User: What chemical problem does this site on a Mucilaginibacter rhodanese-related sulfurtransferase pose for a nanobody?

Target: MSLLTELLLSPGTVVVDVRSPEEFNSGHAEASINIPLNELNTRLEELKQMKNIILCCASGMRSQMASQLLKQYGIDCCDGGSWVTIKNYSMN

Starting nanobody: QLQLVESGGGLVQAGGSMRLSCAASGSISGDVMGWHRQAPGKQRELVAAIGILVRAYDDSVKGRFTISRDNTKNTVYLQMNSLKVEDTAVYYCARLDMETLEADYWGQGTQVTVSS

Computed backbone of the complex, before any changes:
């Protein structure tokens, strides 16, 4: 079992999808929340209250940027890559 | 109207290095910029992106390519090391939408050919 899979099963883990609202509404991992990449820096106080953050996006490029941004503000997070991969782990 | 002009492409042997430049007609200091490539018969794909303080890379180029910018020259660079034949493509500079990373302005492209 991978570290990502173990985190997804942990109580209090929040999957944050950094895609656009339109992309999120067209399909997303179960129980994930949408905070678009361009809004992360305005919602830092909310993000700081989350215990375990897994970031995801379409291809992994936006989640890389999001991870770097959050870490620069001292917020621990994990780059989870594609939301499809997260969804598939959650279903199994 | 923002114009982007790439330069620095050409022929290089596998294992070699090459640096691409993208000159912008105006300030790009607040923008997210990227390099895409399009290999023969493939769709154009984003391989590197740079924001104000963050960078992202496609897995195929991580550790080999480095995106950078010089805001005083309105220029974005792509340093490509340890080049592989698979890196052969037309490389495009683009300005990216911050929300989606979709390009809203494109350069004309510069050919990079990696020979074995």
């Amino acid at each position: 079992m991978s570290l990502l899979t173990e985190l997804l099963l942990s109580p209090g883990t929040v999957v944050v999808d950094v895609r656009s609202p339109e992309e999120f509404n067209s399909g997303h991992a179960e129980a994930s929340i949408n905070i678009p990449l361009n809004e992360l820096n305005t919602r830092l106080e909310e993000l700081k209250q989350m215990k375990n953050i897994i970031l995801c996006c379409a291809s992994g490029m936006r989640s890389q940027m999001a991870s770097q941004l959050l870490k620069q503000y001292g917020i621990d997070c994990c780059d989870g890559g594609s939301w499809v991969t997260i969804k598939n782990y959650s279903m199994n | 109207q923002l114009q982007l002009v790439e330069s620095g492409g050409g022929l290089v042997q596998a294992g070699g290095s090459m640096r691409l430049s993208c000159a912008a007609s105006g300030s790009i200091s607040g923008d997210v910029m990227g390099w895409h490539r399009q290999a023969p018969g493939k769709q154009r794909e984003l391989v590197a992106a740079i924001g104000i303080l963050v960078r992202a890379y496609d897995d195929s180029v991580k550790g080999r390519f480095t995106i950078s910018r010089d805001n005083t020259k309105n220029t974005v660079y792509l340093q490509m090391n340890s080049l592989k034949v698979e890196d052969t493509a037309v490389y495009y500079c683009a300005r990216l939408d911050m929300e989606t990373l979709e390009a809203d302005y494109w350069g004309q492209g510069t050919q990079v050919t990696v020979s074995s």

Model: The mostly helical site mixes greasy and polar groups. A binder has to cover the target's M61 and M65 while accommodating its glutamines Q64, Q68 and Q72 and its charged E22, E23 and R62. Every structure and binding effect here is computed, not measured. Numbering is sequential along each chain, without an antibody scheme, and each mutant is compared with the incumbent, the best design so far.

User: Characterise the effect of D58→Y on binding.

Model: Unfavourable: predicted binding suffers. The binder's D58, in CDR2, only grazes target M61. The mutant cannot be placed reliably on the target, so its contacts offer no explanation. The starting design remains the incumbent.

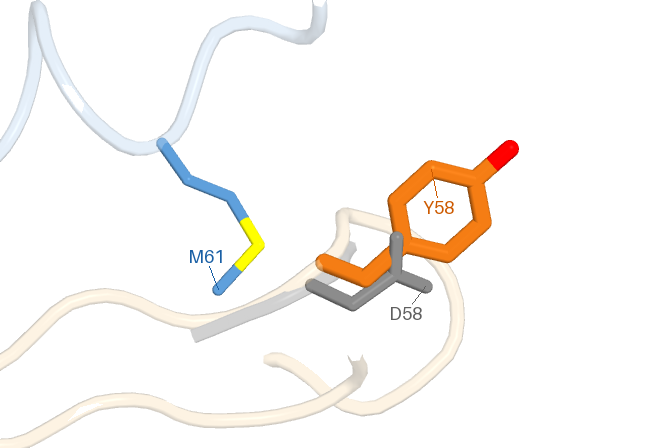
D58→Y near target M61, with the old side chain gray, the new one orange and the target's residues blue. Each close-up shows one of several predicted models, with close polar atoms joined by dashes; the text follows the consensus of the predictions, so the two can differ.

User: Would R55→T bind better or worse than the incumbent?

Model: Better, by prediction. This CDR2 position hydrogen-bonds to target Q68 through the backbone both before and after. Threonine's branched side chain may favour an extended backbone, but the contacts do not explain the gain. R55→T is carried forward.

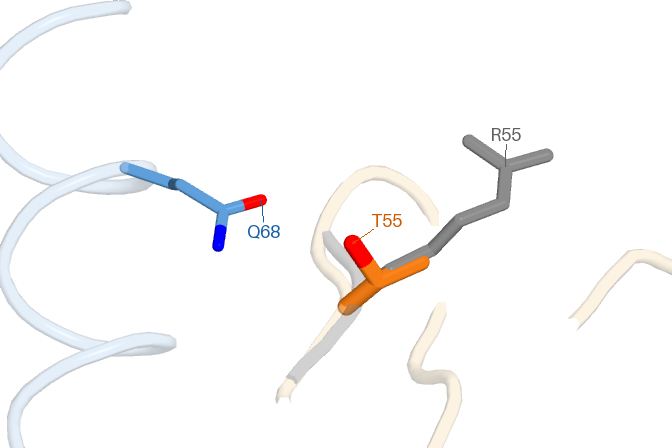
R55→T beside target Q68.

User: Is L53→G likely to make the binder stickier?

Model: Yes, it is predicted to be stickier. The backbone hydrogen bond from this CDR2 position to target Q72 survives removal of the leucine side chain. Glycine may let the loop bend with less strain, though that is an inference. L53→G joins the incumbent.

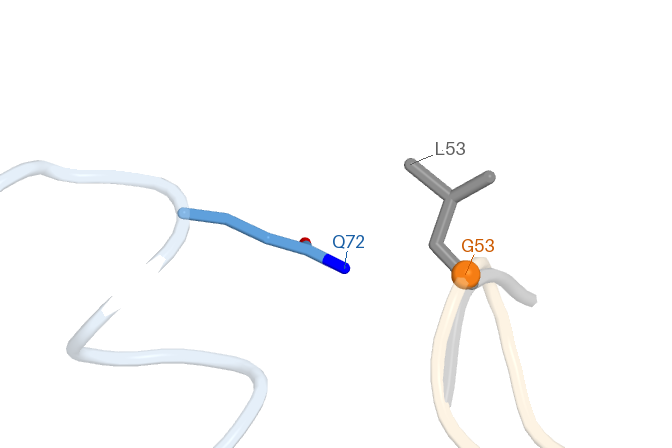
L53→G beside target Q72.

User: What effect does L101→V have?

Model: Very unfavourable: predicted binding suffers greatly. In CDR3, L101 rests against target M61, R62 and M65, whereas the shorter valine reaches only R62. Binder A56 also loses its packing against target M65, and binder E99 no longer sits near the like charge of target E22. Leucine's reach seems necessary to cover the methionines, and it stays.

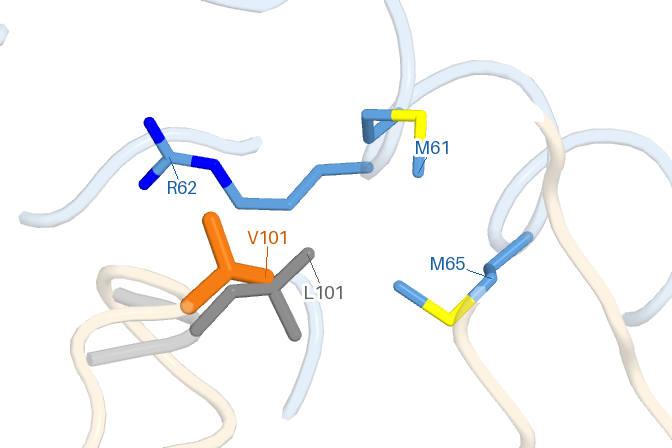
L101→V with target M61, R62 and M65.

User: Would Y57→F + T100→R bind better or worse?

Model: Better than the incumbent, as modelled. In CDR2, position 57 keeps its backbone hydrogen bond to target Q64. In CDR3, T100 only brushes target S20, E23 and R62, while R100 hydrogen-bonds to S20 and lies against S20 and E23. Binder E99 loses its packing against target N38. A long, positive side chain plausibly suits this acidic edge, although this mutant cannot separate the two mutations. Both are carried forward.

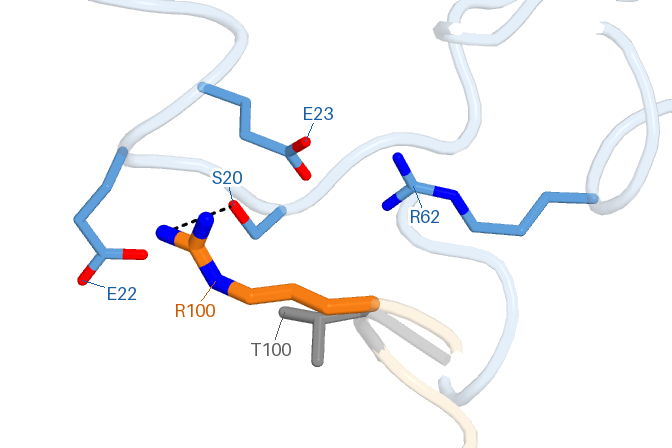
T100→R with target S20, E22, E23 and R62.

User: Is I50→S + G51→Y likely to make it stickier?

Model: No, predicted binding is about unchanged. Both original CDR2 residues skim target M65. S50 has no lasting contact, while Y51 settles against target M65 and L69. A gain may offset a loss, or neither may matter much. The incumbent stands.

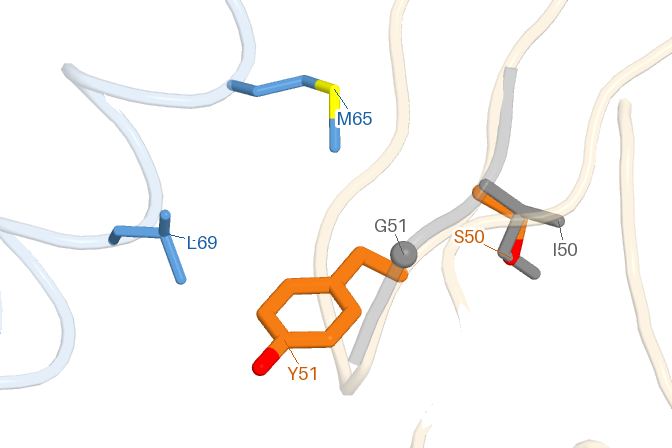
I50→S + G51→Y with target M65 and L69.

User: Characterise the effect of A49→W + L101→F.

Model: Strongly unfavourable for computed binding. The nanobody adopts a different pose. In CDR2, A49's faint touch on target M61 gives way to W49 packing against M65 and hydrogen-bonding to Q68. Binder F101 keeps target R62 but loses both methionines. The added bulk may force the rearrangement, though neither mutation can be blamed alone. Neither is kept.

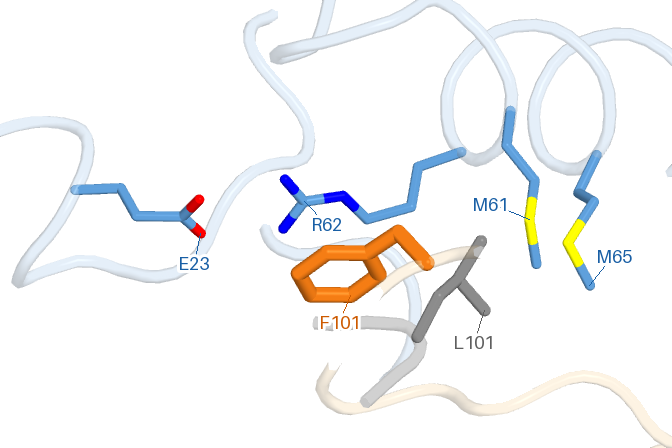
L101→F with target E23, M61, R62 and M65.

User: Would R100→S bind better or worse?

Model: Worse, the predictions say. Serine gives up arginine's hydrogen bond to target S20 and its packing against S20 and E23, leaving a glancing contact with R62. Since binder F57 is unchanged, this suggests that arginine contributes in its own right. R100 stays.

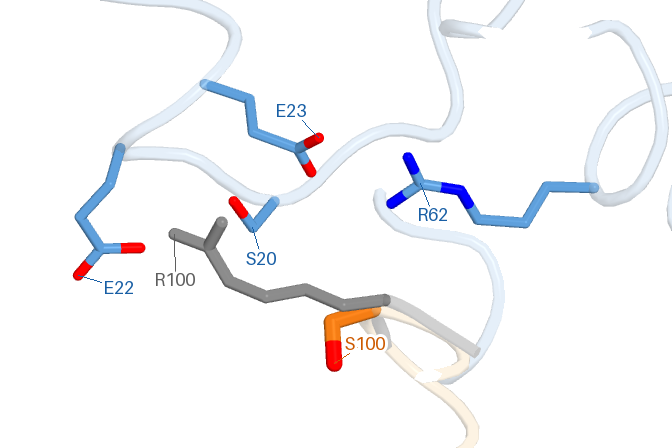
R100→S with target S20, E22, E23 and R62.

User: Is T55→N likely to make the binder stickier?

Model: No, it is expected to bind about the same. The backbone hydrogen bond to target Q68 persists. Asparagine lacks threonine's branch next to the backbone, so that feature seems unnecessary; being compact and uncharged may be what sets both apart from arginine. T55 is retained.

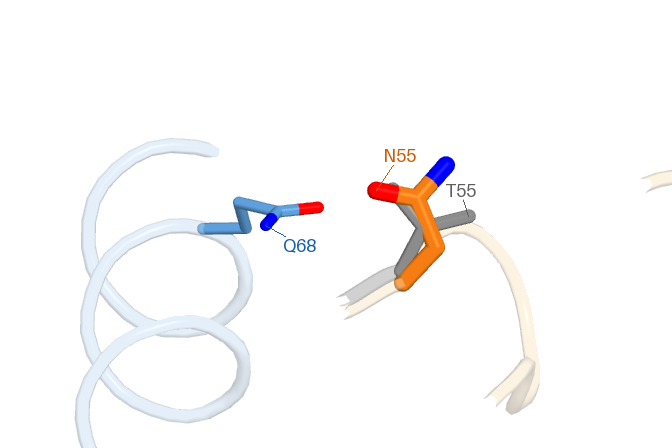
T55→N beside target Q68.

User: How does A56→W + D58→V affect binding?

Model: Very unfavourably: predicted binding falls sharply. In the incumbent's CDR2, A56 nestles among target M61, Q64 and M65, while D58 hardly meets M61. The mutant has no dependable pose. Tryptophan probably overfills alanine's space, but the pair does not isolate that effect. Both mutations are dropped.

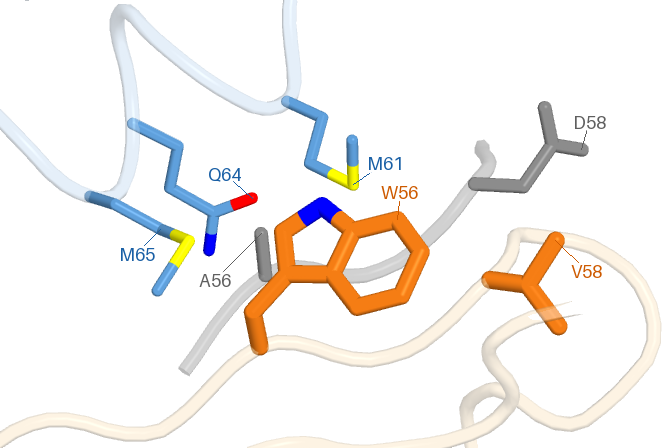
A56→W + D58→V with target M61, Q64 and M65.

User: Would V54→Y bind better or worse?

Model: Far worse, as modelled. The incumbent's V54, in CDR2, fits against target M65, Q68 and L69. Tyrosine keeps M65 and Q68 but loses L69. The disturbance reaches CDR3, where R100 loses its hydrogen bond to target S20 and L101 comes off target M61. The larger ring seems to shift how the whole binder sits, and V54 stays.

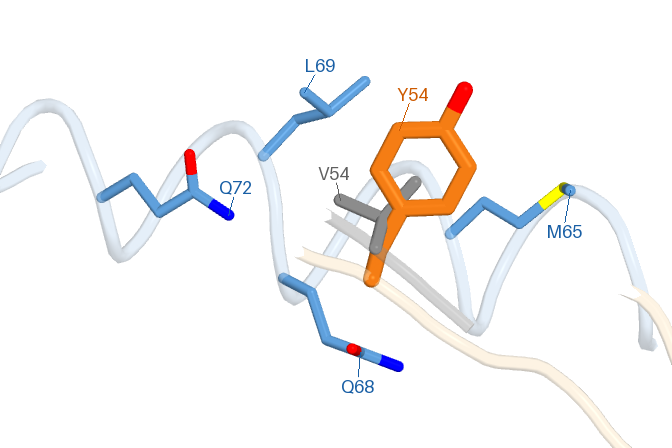
V54→Y with target M65, Q68, L69 and Q72.

User: Is V54→F + A56→S likely to make it stickier?

Model: No, it is predicted to be much less sticky. Together, binder V54 and A56 cover target M61, Q64, M65, Q68 and L69, and no trustworthy pose emerges once they are replaced. An oversized ring at 54 would fit the tyrosine result, but serine's hydroxyl may also be unwelcome beside the methionines. The incumbent is unchanged.

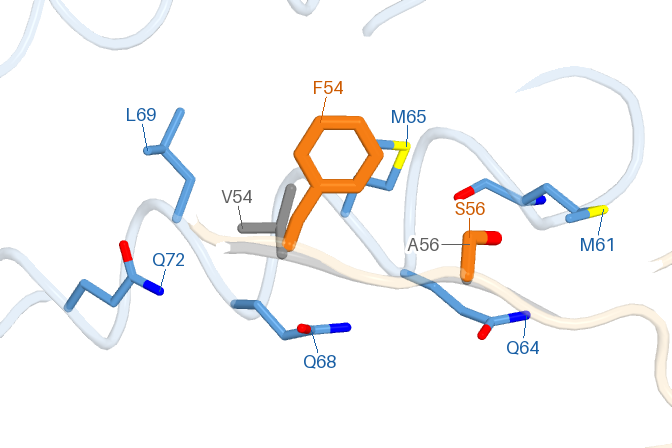
V54→F + A56→S laid onto the incumbent's pose, with target M61, Q64, M65, Q68, L69 and Q72.

User: Characterise the effect of R100→N.

Model: Unfavourable: modelled binding suffers. Asparagine only brushes target S20, E23 and R62, without arginine's hydrogen bond or packing. Binder E99 is no longer close to the like charge of target E22, but any relief is evidently too little. As with serine, polarity alone seems a poor substitute for arginine's length and charge. R100 remains.

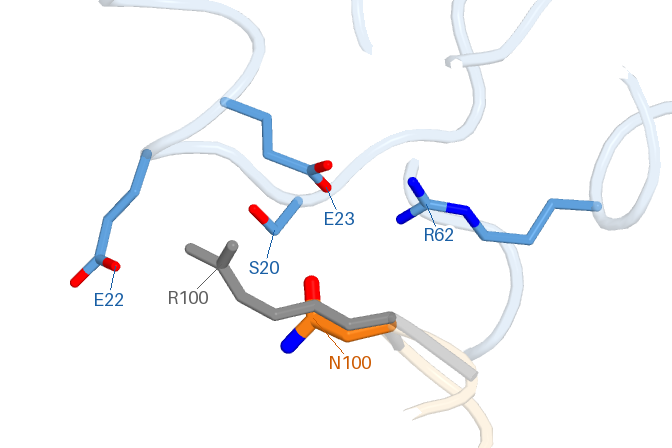
R100→N with target S20, E22, E23 and R62.

User: Would D58→I bind better or worse?

Model: Neither; predicted binding is about the same. Isoleucine, like aspartate, merely grazes target M61. The negative charge therefore looks dispensable, and a greasy replacement gains nothing evident. Tyrosine's poorer showing in the starting design may reflect its size or shape. D58 stays.

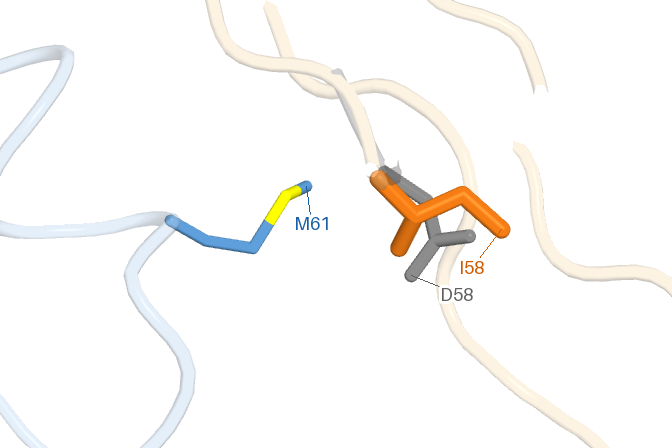
D58→I beside target M61.

User: Is L101→V likely to make the present incumbent stickier?

Model: No, it is again predicted to be far less sticky. In this background valine reaches target R62 and M65, but it still misses M61. That loss is common to both valine mutants, which points to contact with M61 as an important part of leucine's role. L101 is kept.

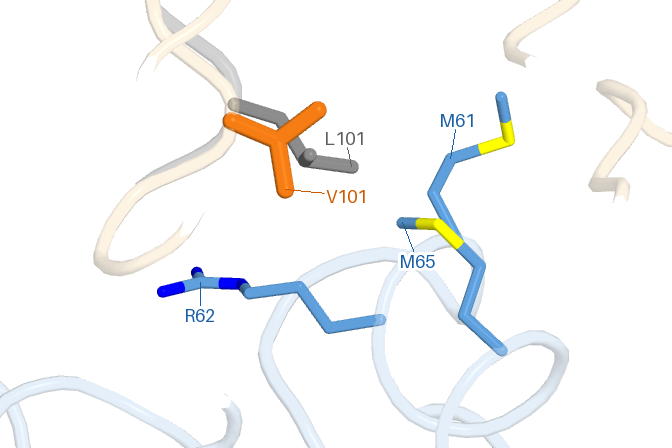
L101→V with target M61, R62 and M65.

User: What effect does F57→S have?

Model: Neutral: computed binding is essentially unaltered. The backbone hydrogen bond to target Q64 holds without the ring. This side chain appears to matter little, consistent with R100 supplying much of the earlier paired gain. The incumbent keeps F57.

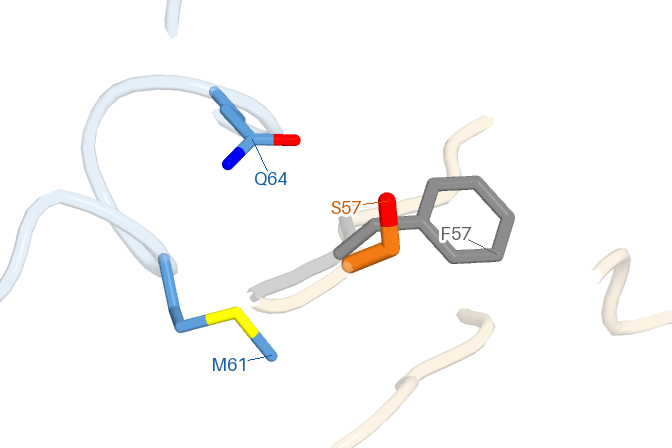
F57→S with target M61 and Q64.

User: Which design ranks best overall?

Model: The one carrying L53→G + R55→T + Y57→F + T100→R. It is predicted to bind far better than the start, and its interface is modelled with confidence.

Its sequence: QLQLVESGGGLVQAGGSMRLSCAASGSISGDVMGWHRQAPGKQRELVAAIGIGVTAFDDSVKGRFTISRDNTKNTVYLQMNSLKVEDTAVYYCARLDMERLEADYWGQGTQVTVSS

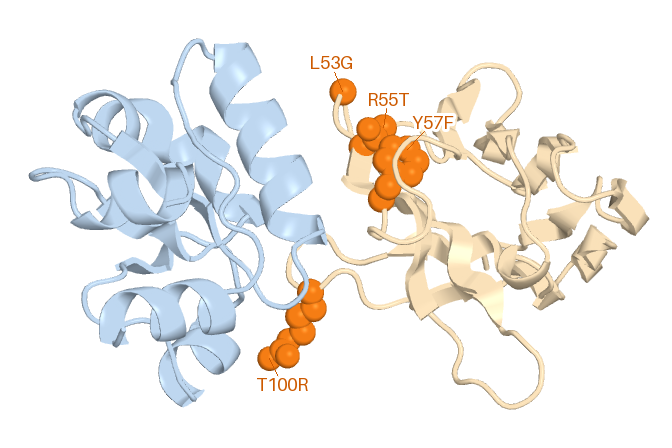
The whole final complex, with the target pale blue, the binder pale orange and the side chains that differ from the start as orange spheres.

User: What does this target want from a binder?

Model: The predictions favour closely fitted nonpolar side chains over the target's M61 and M65: valine at binder position 54, alanine at 56 and leucine at 101. Framework L46 also rests on target M61, although no mutant tests it.

Alongside that packing, binder positions 53, 55 and 57 make backbone hydrogen bonds to target Q72, Q68 and Q64, respectively. These bonds tolerate different side chains, yet glycine is favoured over leucine at 53, and a compact, neutral residue over arginine at 55. At 57, phenylalanine and serine serve about equally.

At the polar edge, the predictions favour a long, positive arginine at binder position 100, reaching target S20 and E23. Its untested neighbours also take part: M98 lies against target L37 and N38, and E99 meets target S20 and makes a backbone hydrogen bond to R62.

They disfavour shortening binder residues 100 or 101 and placing an aromatic ring at 54. Tyrosine at 58 also fares poorly, as do large rings at 49, 56 and 101, though those three appear only in paired mutations. On this surface, predicted binding seems to depend more on fit than on added hydrophobic bulk.